Engineer: The binder covers a helical stretch of the flagellar protein FliJ from a Methylococcaceae bacterium, a surface that mixes aromatic, aliphatic and charged side chains.

The target is MANHWSTLKNIRQSSVDAAQAACLAQQKLLADTEASIQSLDGYINDYHSELMNAEQNSARLDVIVRLREFIQQLYDMKKAQRQKSLQLQQEMHQKQQHLNTCLTELKVIEKIEEREQEALQAFRDYQEMRENEETARQVFLTHRDGG

The starting design, a 65-residue minibinder, is SEEEYLRKDLESTKRLLRVIRDLLDILFSGDDGDDDNFDEHKRSLSKKYESVKKEVKEKEKKLKK

Folding the sequences together gives this model.
Amino acid sequence: MANHWSTLKNIRQSSVDAAQAACLAQQKLLADTEASIQSLDGYINDYHSELMNAEQNSARLDVIVRLREFIQQLYDMKKAQRQKSLQLQQEMHQKQQHLNTCLTELKVIEKIEEREQEALQAFRDYQEMRENEETARQVFLTHRDGG
Amino acid sequence: SEEEYLRKDLESTKRLLRVIRDLLDILFSGDDGDDDNFDEHKRSLSKKYESVKKEVKEKEKKLKK
């Protein structure tokens, strides 16, 4: 028959593993979003320089309008990515708190299991002591008559 | 010269195509299927990508002559 604390420990370990996987996945999403923001910043800077050059060189109006519209589109995407980053950071915090809870619950089960094993060993030691005392008593009683 | 202008214009258009491709990769990398506003950005940039891709092919053909 399986120890019920061992079964609970396995359940808690599975929860820890799932929570760890969720944190790692969230970290990847955050890193990708931050890299996207860095790419957008680079493009915004590049196209601002292109716009300044076009204006200084009296480029055609349709070129200038096209550049301004694309730069605005880049800013709109950057705003969306920053909002996504803030949401992912909040979710990461919640996932980390959940992982910490799972780890704490696992440690509680591990401590209970440890204490139960100590109690079982103490009981077995007591039983062995009583068996040794009974054996010695029987040997003594046998030798009293053997004489 | 006209050839030099056309080559610079083609290079700028190719660069724009690469930038739009990167933006599309950004938009399609997440699980955002339920956001209608996000879907509009995907459609707008996809349309722009195909338009600019066509421009690159037309400009390449013009320079080949």

How does it sit?

Analyst: Its first helix lies along the target, with further contacts from a loop and the second helix. Every structure and binding effect here comes from prediction, not measurement. Each variant is compared with the parent, the best design so far.

Engineer: Suppose I claim that S44F is a better predicted binder than the parent. Do you agree?

Analyst: I disagree; it is predicted to bind worse. S44, on the binder's second helix, only grazes the target's Q73, and with phenylalanine no reliable pose emerges. A large ring may not fit beside that polar residue.

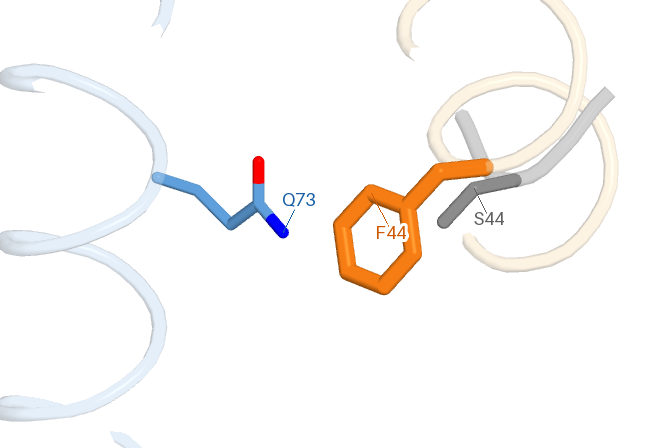
S44F near the target's Q73, with the old side chain gray, the new one orange and target residues blue. Throughout, dashed lines are the polar contacts of just the one model drawn; the discussion ignores those that don't recur across predictions.

Engineer: Which direction does the predicted affinity move with H41L?

Analyst: Upward. H41, also on the second helix, has no steady contact, whereas leucine packs against the target's Q73 and M77. Binder I26 also reaches M77, while L45 leaves it. The gain could come from adding leucine or from removing a poorly suited histidine. This variant becomes the parent.

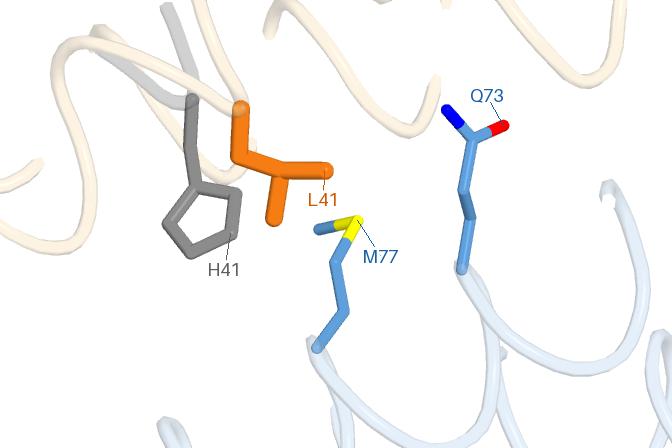
H41L beside the target's Q73 and M77.

Engineer: In what direction, if any, would S12K move modelled binding?

Analyst: Upward. The serine, on the first helix, hardly reaches the target's E50. Lysine is longer and positively charged, and forms a salt bridge with that glutamate, which probably explains the gain. K12 is carried forward.

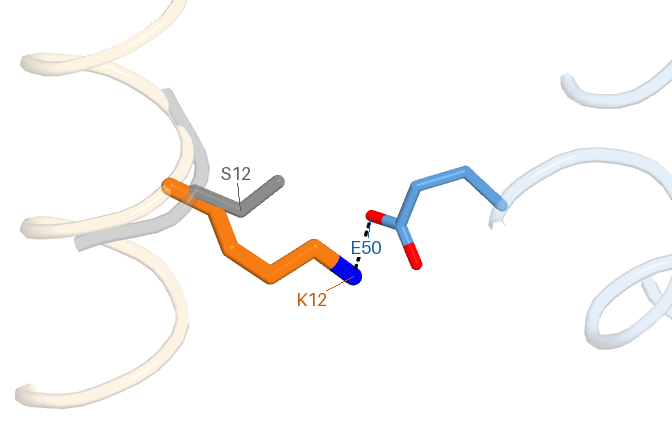
S12K with the target's E50.

Engineer: Does the L23F variant hold the target more tightly?

Analyst: Seemingly not; its predicted grip loosens sharply. L23, on the first helix, nestles among the target's Y43, F70, L74 and M77. Phenylalanine yields no dependable pose. It is hydrophobic too, so its larger, flat shape is the likely problem.

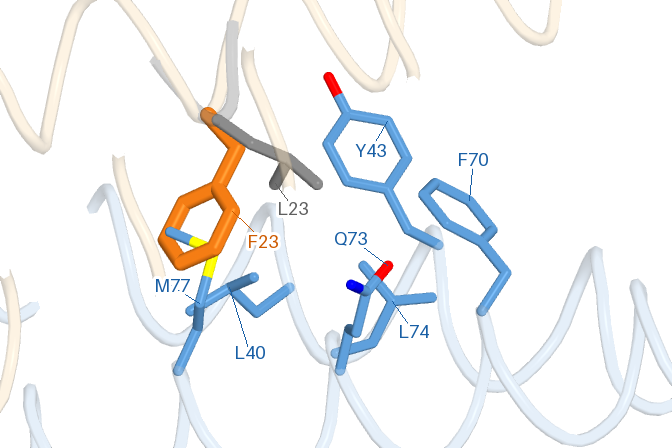
L23F laid onto the parent's pose, among the target's L40, Y43, F70, Q73, L74 and M77.

Engineer: Would L23E hurt the binder's grip?

Analyst: Yes, it is predicted to weaken binding greatly, again without a trustworthy pose. Glutamate would put a charge into the greasy cluster that leucine fills, presumably giving up water with little in return. L23 stays.

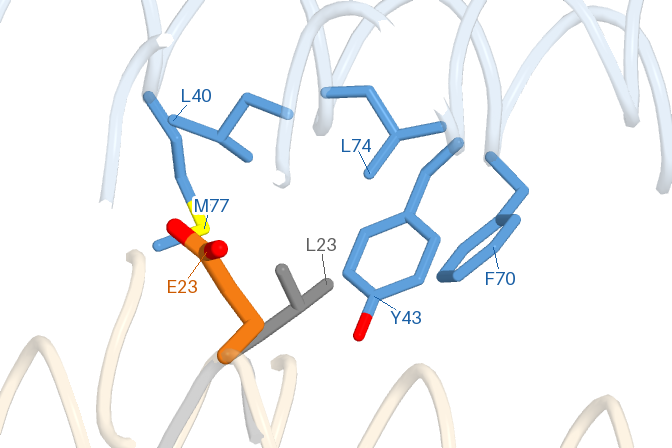
L23E laid onto the parent's pose, near the target's L40, Y43, F70, L74 and M77.

Engineer: Agree or disagree: L41S is a better predicted binder than the parent?

Analyst: Disagree; it comes out about equal. Serine gives up leucine's packing on the target's Q73 and M77, and binder S44 loses a hydrogen bond to Q73. That suggests the earlier gain owes more to removing histidine than to leucine's contacts. The parent keeps L41.

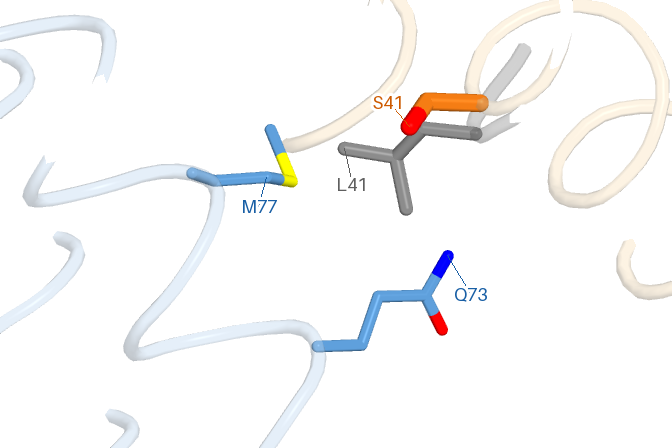
L41S next to the target's Q73 and M77.

Engineer: Which way does the computed affinity go with V19I?

Analyst: Steeply downward. V19, on the first helix, packs against the target's Y43, Y47 and F70. Isoleucine keeps the tyrosines but loses F70. It is only a methylene larger, so I infer that this aromatic niche has very little spare room.

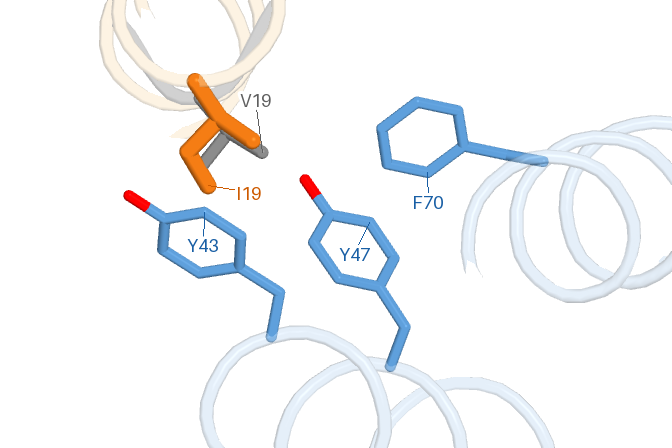
V19I among the target's Y43, Y47 and F70.

Engineer: Would G30Q move predicted binding, and in what direction?

Analyst: Upward. G30, at the end of the first helix, has no side chain and no steady contact. Glutamine hydrogen-bonds to the target's Q81, and it also generally suits a helix better than glycine. Elsewhere, binder L23 picks up L40, D32 forms a salt bridge with K84, L41 trades Q73 for D76, and I26 lets go of Q81. The benefit may therefore extend beyond the new bond. This is the new parent.

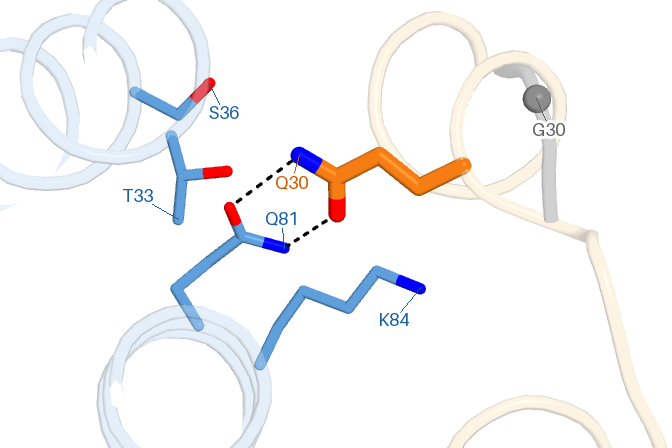
G30Q with the target's T33, S36, Q81 and K84.

Engineer: Does K48N hold on more tightly?

Analyst: Seemingly not; its modelled grip stays similar. K48, on the second helix, rests against the target's F70, while asparagine hydrogen-bonds to Q73 instead. Binder L45 also gains packing on Q73, and Q30 a backbone hydrogen bond with K84. The added contacts bring no clear advantage, so K48 remains.

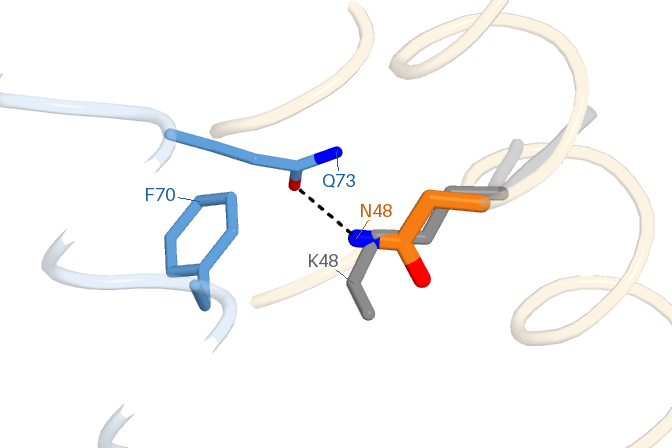
K48N near the target's F70 and Q73.

Engineer: Would L23Y harm the grip on the target?

Analyst: Yes, predicted binding falls a long way. Leucine packs on the target's L40, Y43, F70, L74 and M77. With tyrosine the binder adopts a different pose, where the new residue hydrogen-bonds to the target's W5 and lies against R115 and E116. As with phenylalanine, the original pocket appears unable to accept a ring.

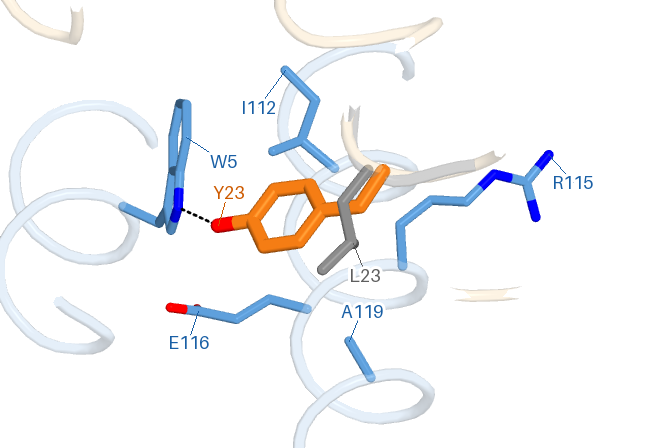
L23Y with the parent laid onto the new pose, near the target's W5, I112, R115, E116 and A119.

Engineer: My claim is that K48Y beats the parent in predicted binding. Do you agree?

Analyst: No, it comes out worse. Tyrosine packs on the target's F70 just as lysine does, but binder L23 loses L40 and L41 loses D76. Perhaps the stiff ring nudges the binder away from its fit elsewhere.

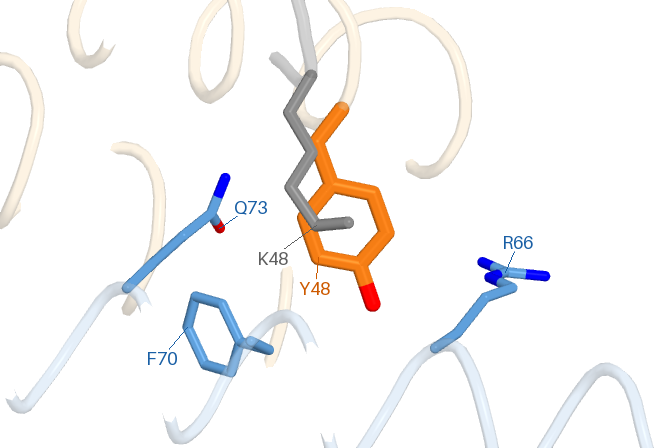
K48Y beside the target's R66, F70 and Q73.

Engineer: In which direction does L41H take the predicted affinity?

Analyst: Downward. The restored histidine still touches the target's D76 but loses leucine's contact with M77, while binder L45 gains Q73. Serine also lacks M77 and does about as well as leucine, so the likelier cause is that histidine itself suits this spot poorly.

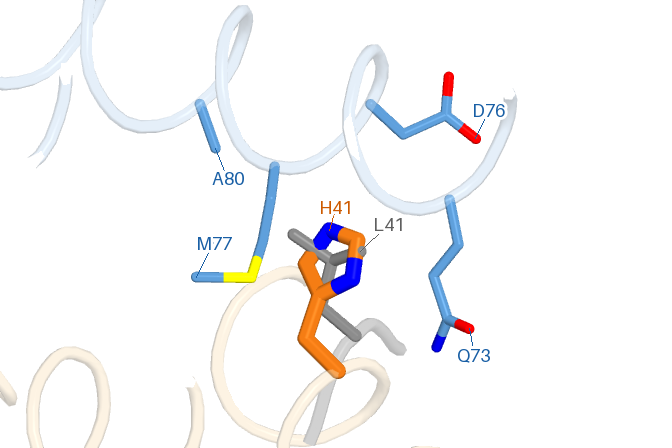
L41H with the target's Q73, D76, M77 and A80.

Engineer: What effect, if any, would L45K have on computed binding?

Analyst: It drives it far down. L45, on the second helix, just brushes the target's Q73, and lysine hydrogen-bonds to it. Binder I26 gains L40 and Q81, but I20 loses F70, and L23 loses L40 and Y43. The new bond seems poor compensation for loosened central packing. Leucine may also help hold the binder's helices together.

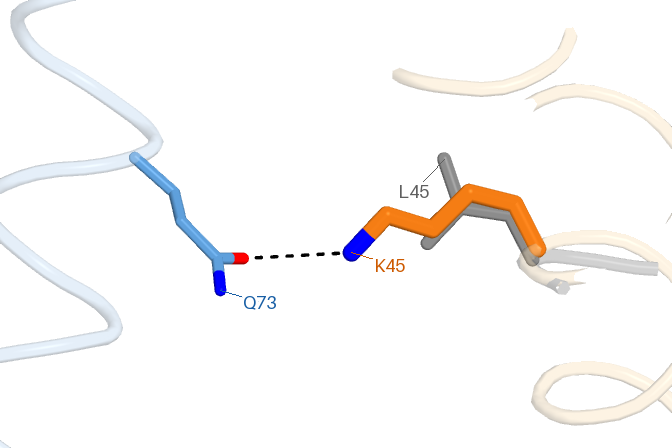
L45K with the parent laid onto the variant's pose, by the target's Q73.

Engineer: Does the D22L variant cling more tightly?

Analyst: Seemingly not; the predicted grip loosens. D22, on the first helix, both packs on the target's Y43 and hydrogen-bonds to it. Leucine packs on S39, L40 and Y43 but cannot make that bond, and the pose shifts. Binder R15 gains Y43 and Y47, and I26 gains Q81, while I20 loses F70 and L23 loses L40 and Y43. The aspartate's directional bond may keep the helix in register.

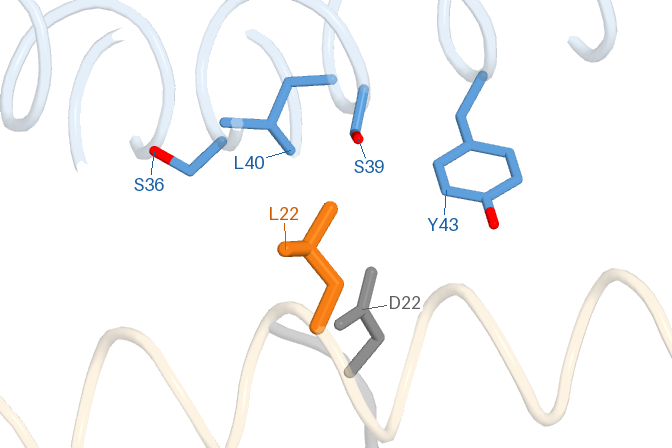
D22L among the target's S36, S39, L40 and Y43.

Engineer: Would K48E hurt the grip?

Analyst: No, binding is expected to hold steady. Glutamate gives up lysine's packing on the target's F70 and only skims R66, and binder L41 loses D76. With lysine, asparagine and glutamate about level, charge seems to matter little here. The parent is unchanged.

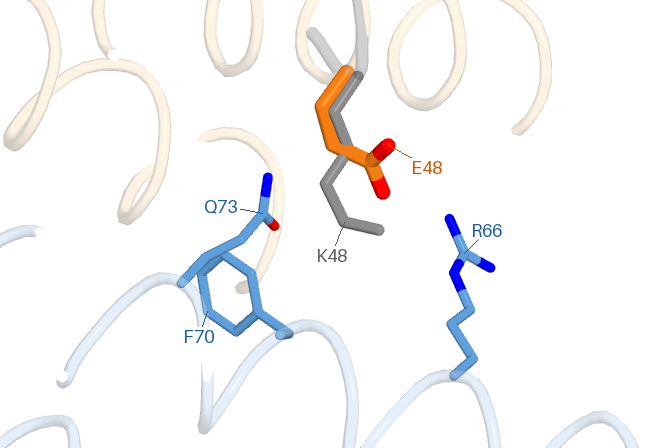
K48E near the target's R66, F70 and Q73.

Engineer: Say I claim that K12Y is a better predicted binder than the parent. Agree or disagree?

Analyst: Disagree; it is predicted to bind far worse. Lysine's salt bridge with the target's E50 becomes a hydrogen bond, and tyrosine packs on R66, L67 and F70 in a different pose. Losing the charge pairing probably costs something, and the bulky ring may disfavor the original arrangement.

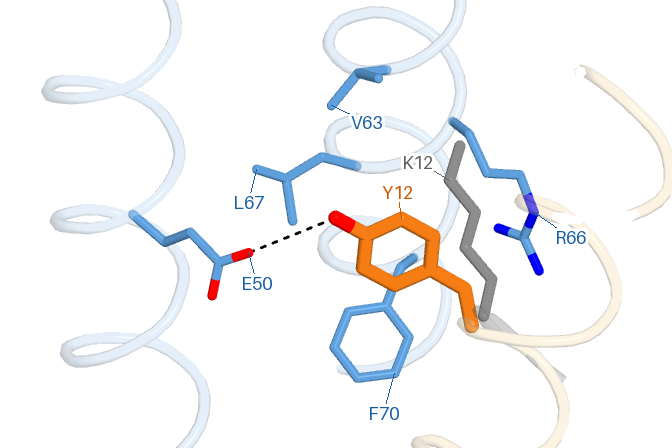
K12Y with the parent laid onto the new pose, near the target's E50, V63, R66, L67 and F70.

Engineer: Which direction does modelled affinity move with R15I?

Analyst: Sharply downward, with no convincing pose. R15, on the first helix, forms a salt bridge with the target's D46 in the starting design, but in the parent it only lightly touches D46, Y47 and E50. Such slight contacts don't explain the drop, though a positive charge near those acidic residues may still matter.

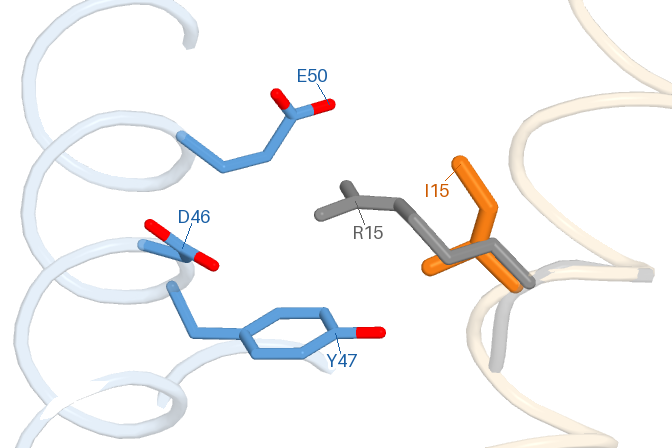
R15I laid onto the parent's pose, by the target's D46, Y47 and E50.

Engineer: In what direction, if any, would L16V move predicted binding?

Analyst: In neither; it stays about level. On the first helix, valine packs against the target's Y47 and F70 as leucine does. Binder L23 loses F70 and L74, and L41 loses D76, so the contacts don't fully explain the steady result. The parent keeps L16.

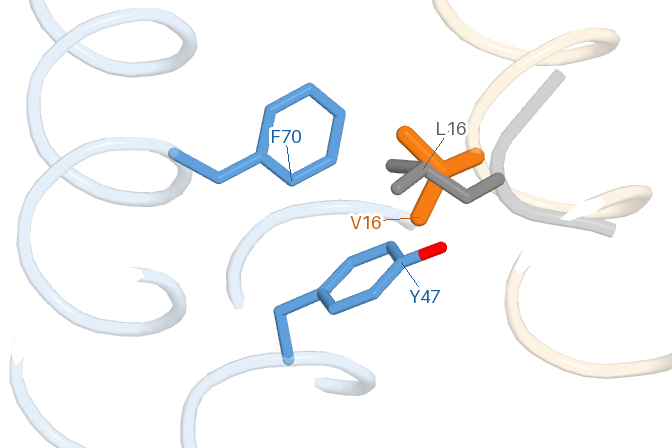
L16V against the target's Y47 and F70.

Engineer: Which design comes out best overall?

Analyst: The one carrying H41L, S12K and G30Q. It is predicted to bind far better than the starting design, and its interface is modelled with confidence.

Its sequence is SEEEYLRKDLEKTKRLLRVIRDLLDILFSQDDGDDDNFDELKRSLSKKYESVKKEVKEKEKKLKK

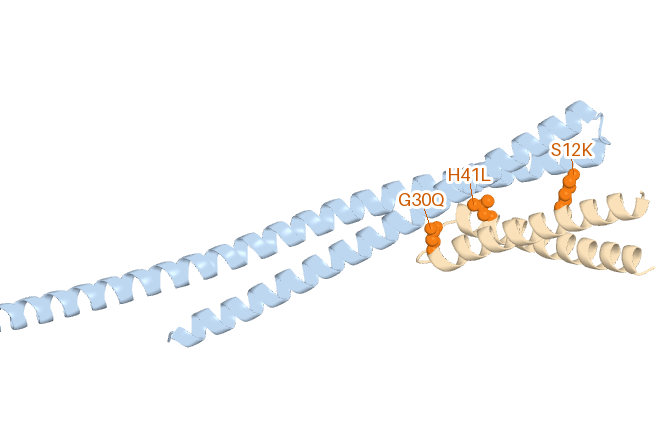
The whole final complex, with the target pale blue, the binder pale orange and the side chains that differ from the start as orange spheres.

Engineer: So what does this target want from a binder?

Analyst: The predictions favor closely fitted aliphatic side chains on the first helix, against the target's L40, Y43, Y47, F70, L74 and M77. Binder position 23 wants leucine and 19 wants valine, while 16 accepts either. I20, I26 and L27 extend that face, and F38 rests on the target's A80, though none of those is varied here.

Around this core, they favor polar partners: binder K12 for the target's E50, D22 for Y43 and Q30 for Q81, with R15 kept near the acidic patch. The model also pairs binder D32 with K84 and E55 with R66. The second helix is more forgiving in places, taking leucine or serine at 41 and lysine, asparagine or glutamate at 48.

They disfavor aromatic rings in place of K12, L23, S44 or K48, histidine at 41, extra bulk at 19, glutamate at 23 and lysine at 45. They also argue against trading R15 or D22 for a hydrophobic residue. A new contact tends to help predicted binding only when the central packing survives.